Sequence variants of a nanobody designed against a Mycobacteriales cupin domain protein

The starting design was a 119-residue nanobody (VHH) modelled against the strands and adjoining loops of its target, an (S)-ureidoglycine aminohydrolase cupin domain-containing protein from Mycobacteriales. All structures and binding outcomes described here were computed, and none came from an assay.

Target sequence: MTSTHPQPAPHQDSVVVPDVTLDHKALPDELVVDGSPTTAHQALSSLSGLTIGVWEHTQGTSRDVEADEVFFVVDGQGTLEFEDDSPAVDLRPGTLVRLHAGQRTVWTVRETLRKIYIS

Starting design: QLQLVESGGGLVQAGGSLRLSCTASGRTNSMGWFRQGPGKEREFVALIIGSDGFTFYADSVKGRFTISRDNAKNTLYLQMNSLKSEDTAVYYCAANEEPHSQGLQYDYWGKGTRVTVSS

This is the structural model for those sequences.
Amino acid sequence: MTSTHPQPAPHQDSVVVPDVTLDHKALPDELVVDGSPTTAHQALSSLSGLTIGVWEHTQGTSRDVEADEVFFVVDGQGTLEFEDDSPAVDLRPGTLVRLHAGQRTVWTVRETLRKIYIS
Amino acid sequence: QLQLVESGGGLVQAGGSLRLSCTASGRTNSMGWFRQGPGKEREFVALIIGSDGFTFYADSVKGRFTISRDNAKNTLYLQMNSLKSEDTAVYYCAANEEPHSQGLQYDYWGKGTRVTVSS
């Protein structure tokens, strides 16, 4: 009867995002550019087929290929760079970004970064 | 716990074709194929992102491999054409149940299916 995957909490209409406890995993070596960053994520809610969740990245530098997403930074500090000619983005509380599927990114995190994402 | 089972691997001559399948035990959001050749690190091959169905390929396989999926059957496919000896590897299916804002990190992995390309 024991589930091997955590079930989402029962219906919750509000969440204090900084207080959410996340279970971190090391990034695969091929995604690590510098340091030993870990990431974590948790789905919080859904709306009209979209998932609303929280994601966190500890100190270090990683690369990724993005999906269509909007995110909002709630805590932390870092820089988001794009492998095309797009301007880099300063990541700090209040930063809101629209990511497009296929963008190749580099995340340099200097203080553990927590974001809400909608995807 | 989501389970992923790959099939379709085998021995094939260079220039030939194979089709890999991966059946998931439940619904998935993003799925991908990775591979690990003899004495090499695991590397990204192709992915299909979320409900949008966008696909991305490693440069080494573009134009030769096609990723697709059948959501009704919870099955991911990799059509591999114009195979080269360098494509010899164990091919792994990977998946996430929910969007989690990390495009190349996957929570669930299959055991792999072996592909050998002979000259």

Residues were numbered sequentially along each chain, not by an antibody scheme. The binder's third complementarity-determining region (CDR3) supplied most of the interface, with the stretch from Pro99 to Asp107 meeting target residues that included His41, Trp55, Asp64, Glu69 and Tyr117. In and around CDR2, binder Ile49, Phe54 and Phe56 rested against target Ala67, Ala101 and Val65, respectively. Binder Glu41 and Asp52 lay near like charges on target Asp29 and Asp68. All mutations were in the binder, and each variant was ranked against the parent sequence, meaning the best design at that point.

The first variant combined H100W and S101Y. His100 had rested against target His41, while Ser101 had contacted target Trp55 and Tyr117 and hydrogen-bonded to target Glu69 and Lys115. The prediction was that the pair weakened binding, and it was not kept. No reliable bound arrangement emerged, possibly because two large aromatic side chains could not fit where the loop met the target.

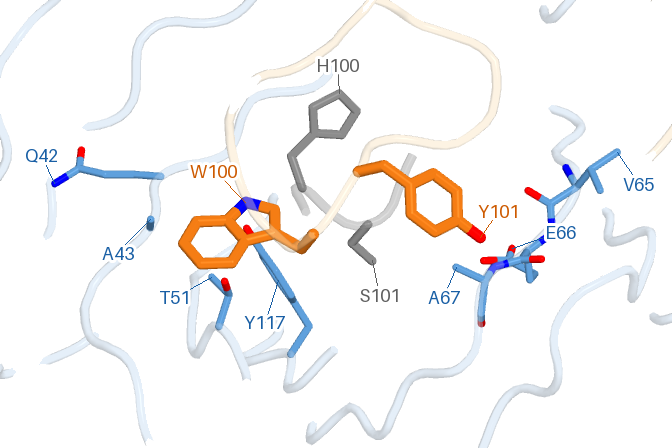
H100W and S101Y overlaid on the parent pose near target Thr51, Val65 and Tyr117, with old side chains gray, new ones orange and target residues blue. These views use one predicted model apiece and draw its polar contacts as dashes; some don't hold up in repeat predictions, and the text doesn't count them.

I49M replaced an isoleucine that lay against target Ala67. In this variant, the modelled interaction with the target was strengthened, and it became the parent sequence. Met49 reached target Val65, Glu66 and Ala101 as well as Ala67, although binder Gln105 lost its hydrogen bond to target Thr39. The longer, unbranched side chain probably followed this surface more readily.

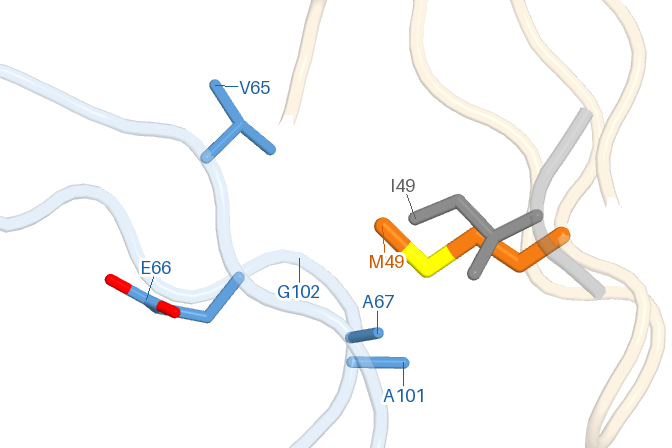
I49M with target Val65, Glu66, Ala67 and Ala101.

S101V was paired with Q105L. Ser101 had its earlier contacts plus a backbone hydrogen bond to target Trp55, whereas Gln105 only grazed target Leu27, Pro28 and Leu31. The substitutions greatly reduced predicted affinity and were discarded. The binder could not be placed with confidence. Loss of the serine hydroxyl beside two charged target residues was a plausible cause, though the mutations were not separated.

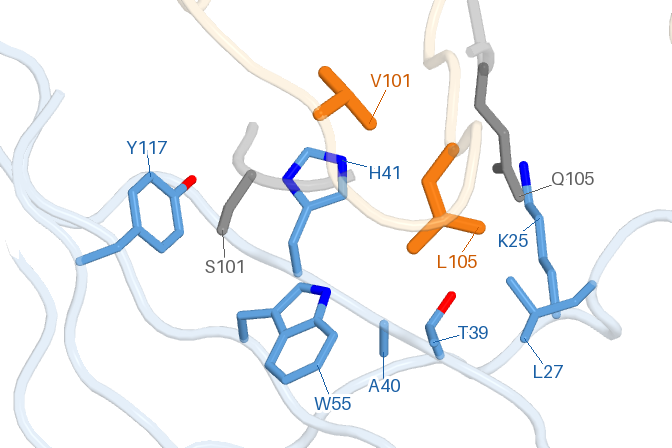
S101V and Q105L with target Leu27, Thr39, Trp55 and Tyr117.

S101W changed only the serine, which sat among target Trp55, Glu69, Lys115 and Tyr117. Modelling indicated that it weakened binding severely, and the parent sequence stood. No dependable pose was obtained. An indole ring was probably far too large for the site and unable to reproduce the hydroxyl's hydrogen bonds.

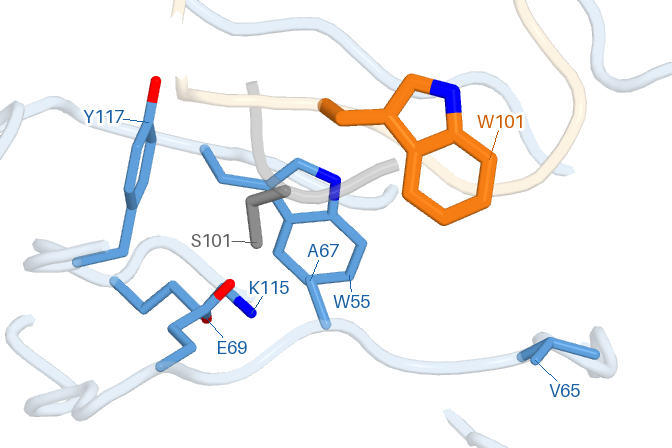
S101W with target Trp55, Glu69, Lys115 and Tyr117.

S51K and F54I altered CDR2, where Ser51 had brushed target Asp68 and Phe54 had covered target Ala101 and Gly102. In this variant, the predicted interaction was roughly preserved, and the parent sequence was retained. Lys51 found no stable partner, Ile54 kept only the contact with target Ala101, and binder Gln105 regained its bond to target Thr39. These changes may have been minor or may have offset each other.

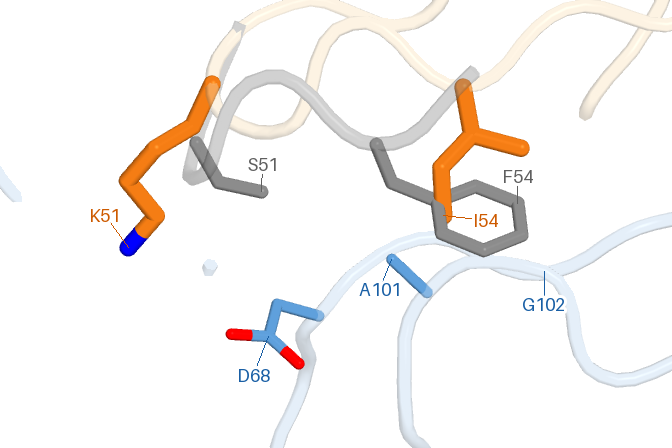
S51K and F54I with target Asp68, Ala101 and Gly102.

S51K was next combined with H100V, replacing the serine near target Asp68 and the histidine against target His41. The substitutions greatly enhanced predicted affinity, and both entered the parent sequence alongside I49M. Lys51 hydrogen-bonded to the backbone of target Ser119, Val100 maintained contact with target His41, and binder Gln105 gained a bond to the backbone of target Ala26. Because S51K had appeared before without a net gain, a better fit of the compact valine was plausible, but neither mutation was examined alone.

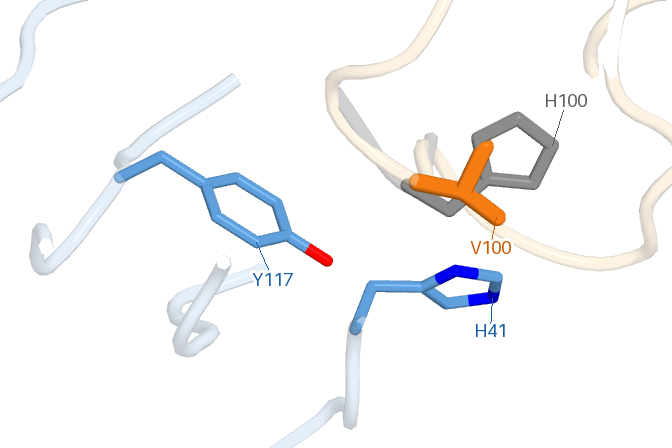
H100V with target His41 and Tyr117.

S101W and Q102R changed adjacent CDR3 residues. Ser101 held its bonds to target Trp55, Glu69 and Lys115, and Gln102 lay against target Leu27, Thr39 and Trp55, hydrogen-bonding to Trp55 and Asp64. The pair was expected to weaken binding severely and was not adopted. No convincing complex formed in the model. S101W had done the same by itself, so little could be inferred about the arginine.

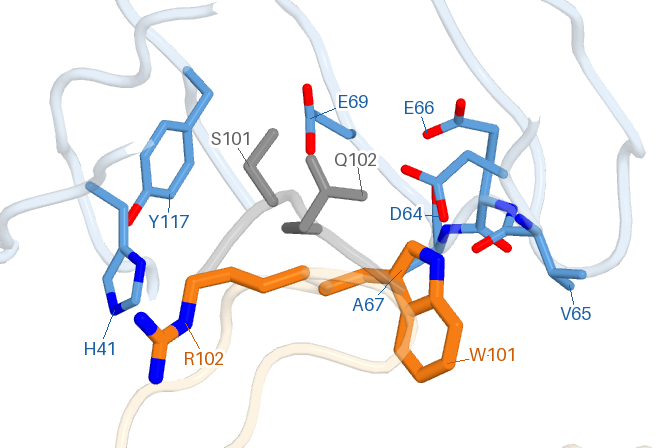
S101W and Q102R overlaid on the parent pose near target Asp64, Glu69 and Tyr117.

K51N and Q102S replaced the lysine bonded to target Ser119 and the glutamine spanning target Leu27, Thr39, Trp55 and Asp64. In this variant, the computed interaction was strengthened, and both mutations were carried forward. Asn51 kept the bond to the target Ser119 backbone, while Ser102 kept only that to target Asp64. Binder Asp59 gained a salt bridge with target Arg104, Gly103 a backbone-to-backbone bond with target Val65, and Leu104 packing against target Asp64. The Met49 contact with target Glu66 was lost, as were the bonds from Ser101 to target Trp55 and from Gln105 to target Ala26. A shorter residue at 102 may have let the loop settle differently, although the gain could be assigned only to the pair.

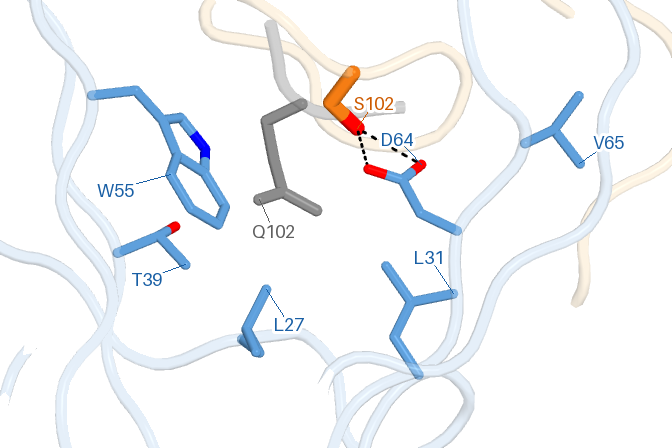
Q102S with target Leu27, Thr39, Trp55 and Asp64.

E98Q removed the charge from a residue in marginal contact with target Thr51. The substitution was about neutral with respect to predicted affinity and was not retained. Gln98 skimmed target Ala43 and Thr51, and the salt bridge from binder Asp59 disappeared. Neither that bridge nor the charge at 98 therefore seemed essential.

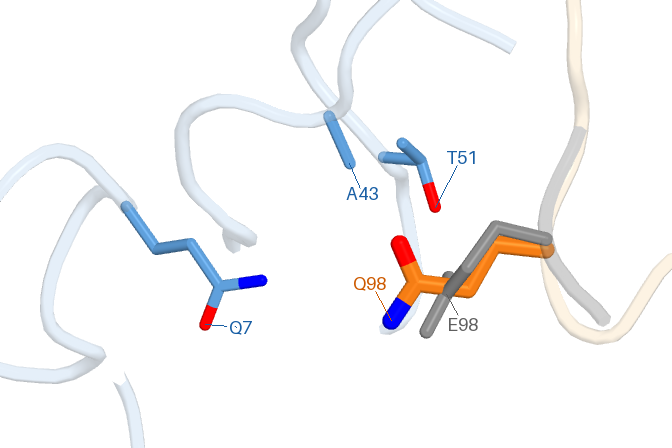
E98Q with target Gln7, Ala43 and Thr51.

E98Q, near target Thr51, was then joined by V100F at the valine adjoining target His41. The prediction was that binding became much weaker, leaving the parent sequence in place. Phe100 still met target His41, Gln98 remained peripheral and binder Gln105 gained contact with target Leu31, but Asn51 lost its bond to target Ser119. Since E98Q alone was neutral, the phenylalanine was the likely cause, perhaps because its ring shifted the binder.

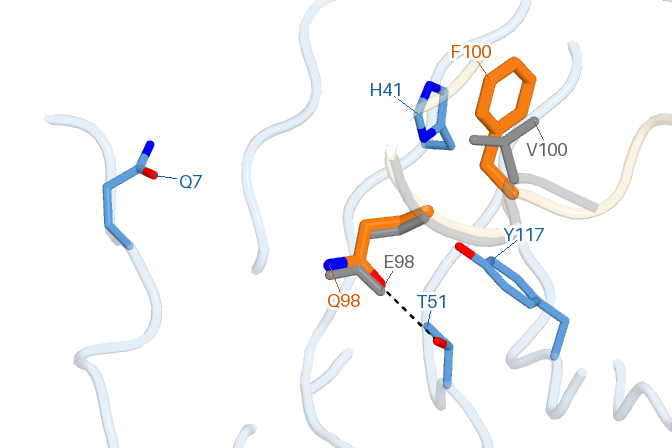
E98Q and V100F with target His41, Thr51 and Tyr117.

F54L was combined with D107P. Phe54 had lain over target Ala101 and Gly102, and Asp107 had formed a salt bridge with target Lys25 and a hydrogen bond to target His41. In this variant, the predicted interaction was greatly weakened, and neither mutation was kept. The pose became uncertain. Proline removed the carboxylate and may have distorted CDR3, although a contribution from Leu54 could not be excluded.

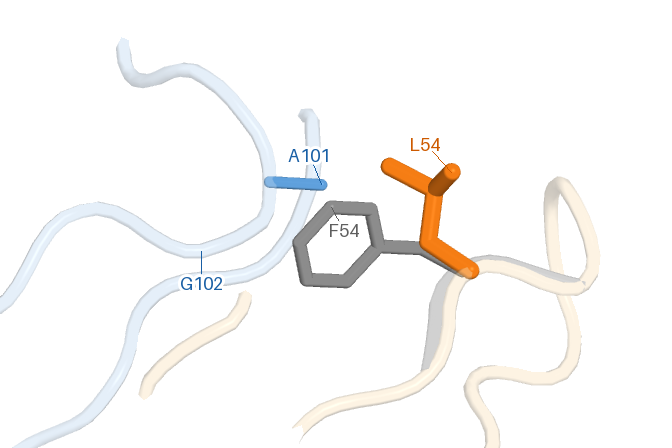
F54L overlaid on the parent pose near target Ala101 and Gly102.

L47I and V100Y replaced a leucine that lightly touched target Val65 and the valine beside target His41. The substitutions reduced predicted affinity and were set aside. Ile47 had no consistent contact, while Tyr100 stayed against target His41. Binder Arg42 gained a salt bridge with target Glu30, and Asn51 a further bond to target Ser119. These contacts did not explain the decline, though it agreed with a preference for a compact residue at 100.

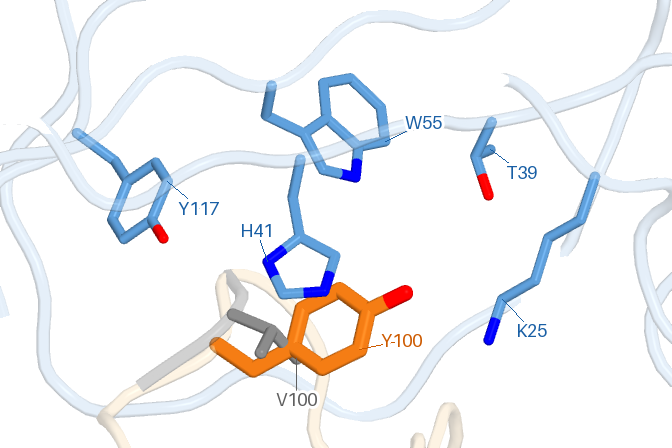
V100Y with target Lys25, His41, Trp55 and Tyr117.

E98N and S101L changed the glutamate bordering target Thr51 and the serine bonded to target Glu69 and Lys115. Modelling suggested that they weakened binding sharply, and the variant was dropped. No well-defined pose remained. The tolerance of E98Q pointed tentatively to the leucine, which brought nonpolar bulk to a site that had held a hydroxyl.

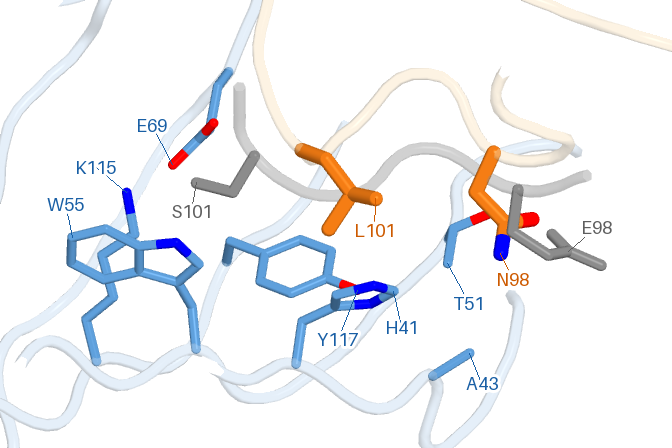
E98N and S101L with target Thr51, Trp55, Glu69 and Lys115.

G103S was paired with Q105E. The Gly103 backbone had hydrogen-bonded to target Asp64 and Val65, and Gln105 had touched target Leu27 and bonded to target Thr39. In this variant, the modelled interaction was weakened, so the parent sequence was unchanged. Glu105 kept both contacts, but Ser103 bonded only to the target Val65 backbone, and the links from binder Asn51 and Asp59 were lost. A side chain at 103 may have disturbed the loop, or the added negative charge may have suited this acidic target poorly.

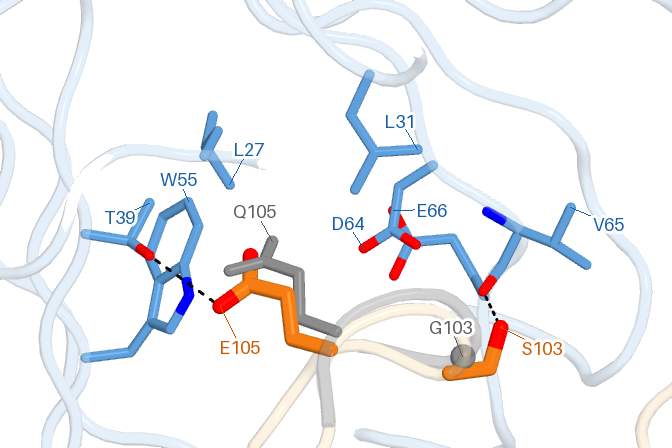
G103S and Q105E with target Leu27, Thr39, Asp64 and Val65.

F56L and V100Y replaced the phenylalanine lying across target Val65 and Arg104 and the valine at target His41. The substitutions strongly reduced computed affinity and were not adopted. Leu56 reached only target Val65, and Tyr100 remained against target His41. Binder Asp59 lost its salt bridge, and Asn51 exchanged its bond to the target Ser119 backbone for another to the same residue. The decline exceeded that of the other V100Y variant, suggesting an added cost from losing the Phe56 ring.

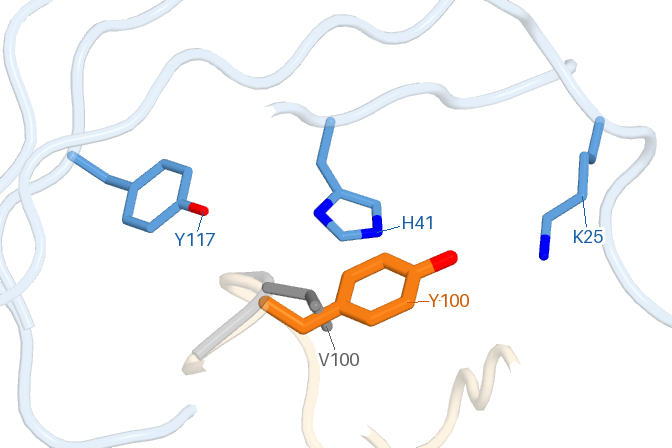
V100Y with target Lys25, His41 and Tyr117.

E98T and S101T replaced the glutamate near target Thr51 and the serine bridging target Glu69 and Lys115. The pair was predicted to weaken binding and was not kept. Thr98 made only glancing contacts, while Thr101 reproduced the serine's interactions and added packing against target Lys115. The contacts alone did not account for the loss. The hydroxyl probably preserved the pose, while the extra methyl group may have crowded the site.

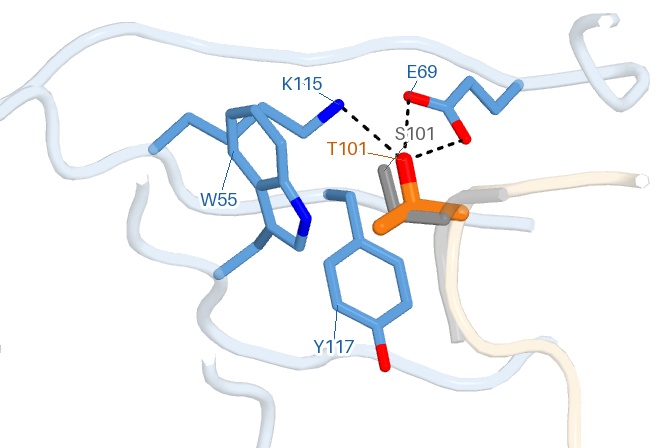
S101T with target Trp55, Glu69, Lys115 and Tyr117.

D107T replaced the aspartate that engaged target Lys25 and His41. In this variant, the predicted interaction was weakened, and Asp107 was retained. Thr107 scarcely reached either partner, and the links from binder Asn51 and Asp59 also disappeared. The carboxylate was probably useful because it could both pair with the lysine and accept a hydrogen bond from the histidine.

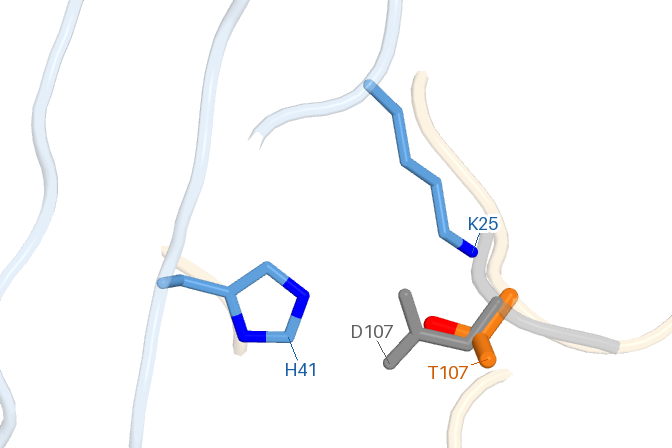
D107T with target Lys25 and His41.

G103R replaced the glycine whose backbone bonded to target Asp64 and Val65. The substitution greatly reduced predicted affinity and was discarded. Arg103 kept the bond to target Asp64, lay along target Val65, Glu66 and Ala67, formed a salt bridge with target Glu69 and bonded to target Ser119. However, the backbone pairing with target Val65 and the bond from binder Asn51 were lost. The new contacts presumably could not repay the cost of fitting a side chain into a closely apposed stretch of backbone.

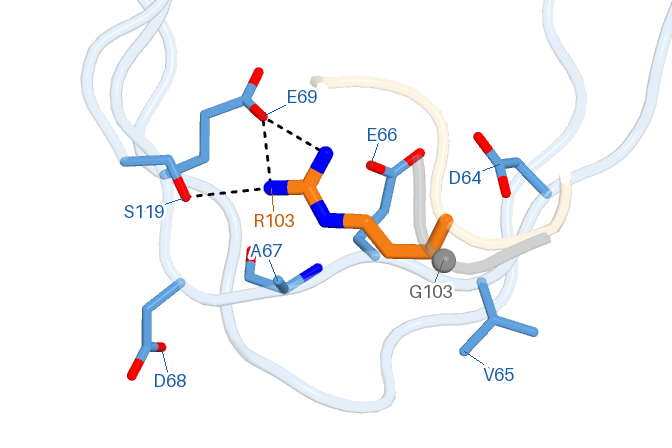
G103R with target Asp64, Val65, Glu69 and Ser119.

F56K was combined with L104V. Phe56 had covered target Val65 and Arg104, while binder Leu104 had nestled against target Leu31, Asp64 and Val65, with a backbone bond to Asp64. The prediction was of much weaker binding, and the parent sequence stood. Lys56 still touched target Val65 but placed a positive charge near target Arg104. Val104 kept its packing partners but lost the backbone bond. Binder Asn51 and Asp59 lost their links, while Gln105 gained contact with target Leu31. Charge repulsion and a less well seated loop could both have contributed.

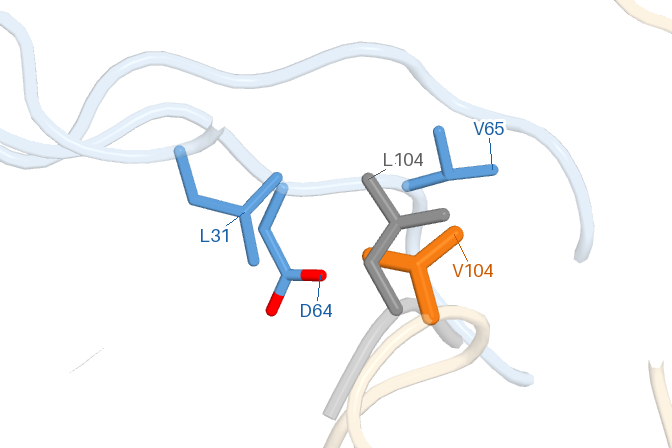
L104V with target Leu31, Asp64 and Val65.

The highest-ranked design was the K51N and Q102S variant, which differed from the start by I49M, S51N, H100V and Q102S. Its predicted binding was far better than that of the starting design, and its interface was modelled with confidence.

Final design: QLQLVESGGGLVQAGGSLRLSCTASGRTNSMGWFRQGPGKEREFVALIMGNDGFTFYADSVKGRFTISRDNAKNTLYLQMNSLKSEDTAVYYCAANEEPVSSGLQYDYWGKGTRVTVSS

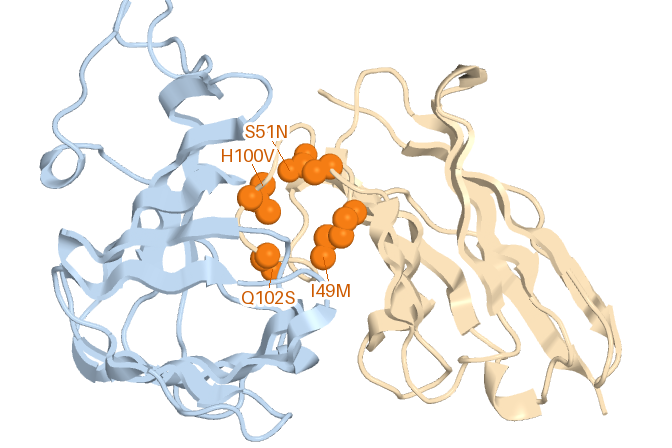
The whole final complex, with the target pale blue, the binder pale orange and side chains that differ from the start shown as orange spheres.

Overall, the predictions favored an interface carried by a CDR3 with small side chains at its center. They preferred serine at binder position 101, lying against target Trp55 and Tyr117 and bonding to target Glu69 and Lys115, and glycine at 103, whose backbone paired with target Asp64 and Val65. Aspartate at 107 was favored beside target Lys25 and His41, and a compact valine at 100 over aromatic residues. The best design also used Ser102 and Leu104 at target Asp64 and Gln105 at target Thr39, though these were varied only in pairs. Pro99, which contacted target Thr51, Tyr117 and Ser119, was never varied.

In and around CDR2, the predictions favored a flexible, hydrophobic methionine at 49 near target Ala67. Less direct evidence supported a hydrogen-bonding residue at 51 for target Ser119 and an aromatic ring at 56 over target Val65 and Arg104. They disfavored bulk at 100, 101 or 103 and loss of the carboxylate at 107, and probably also a positive charge at 56. Additional contacts did not by themselves improve predicted binding, which appeared to depend more on preserving the close fit of the loop.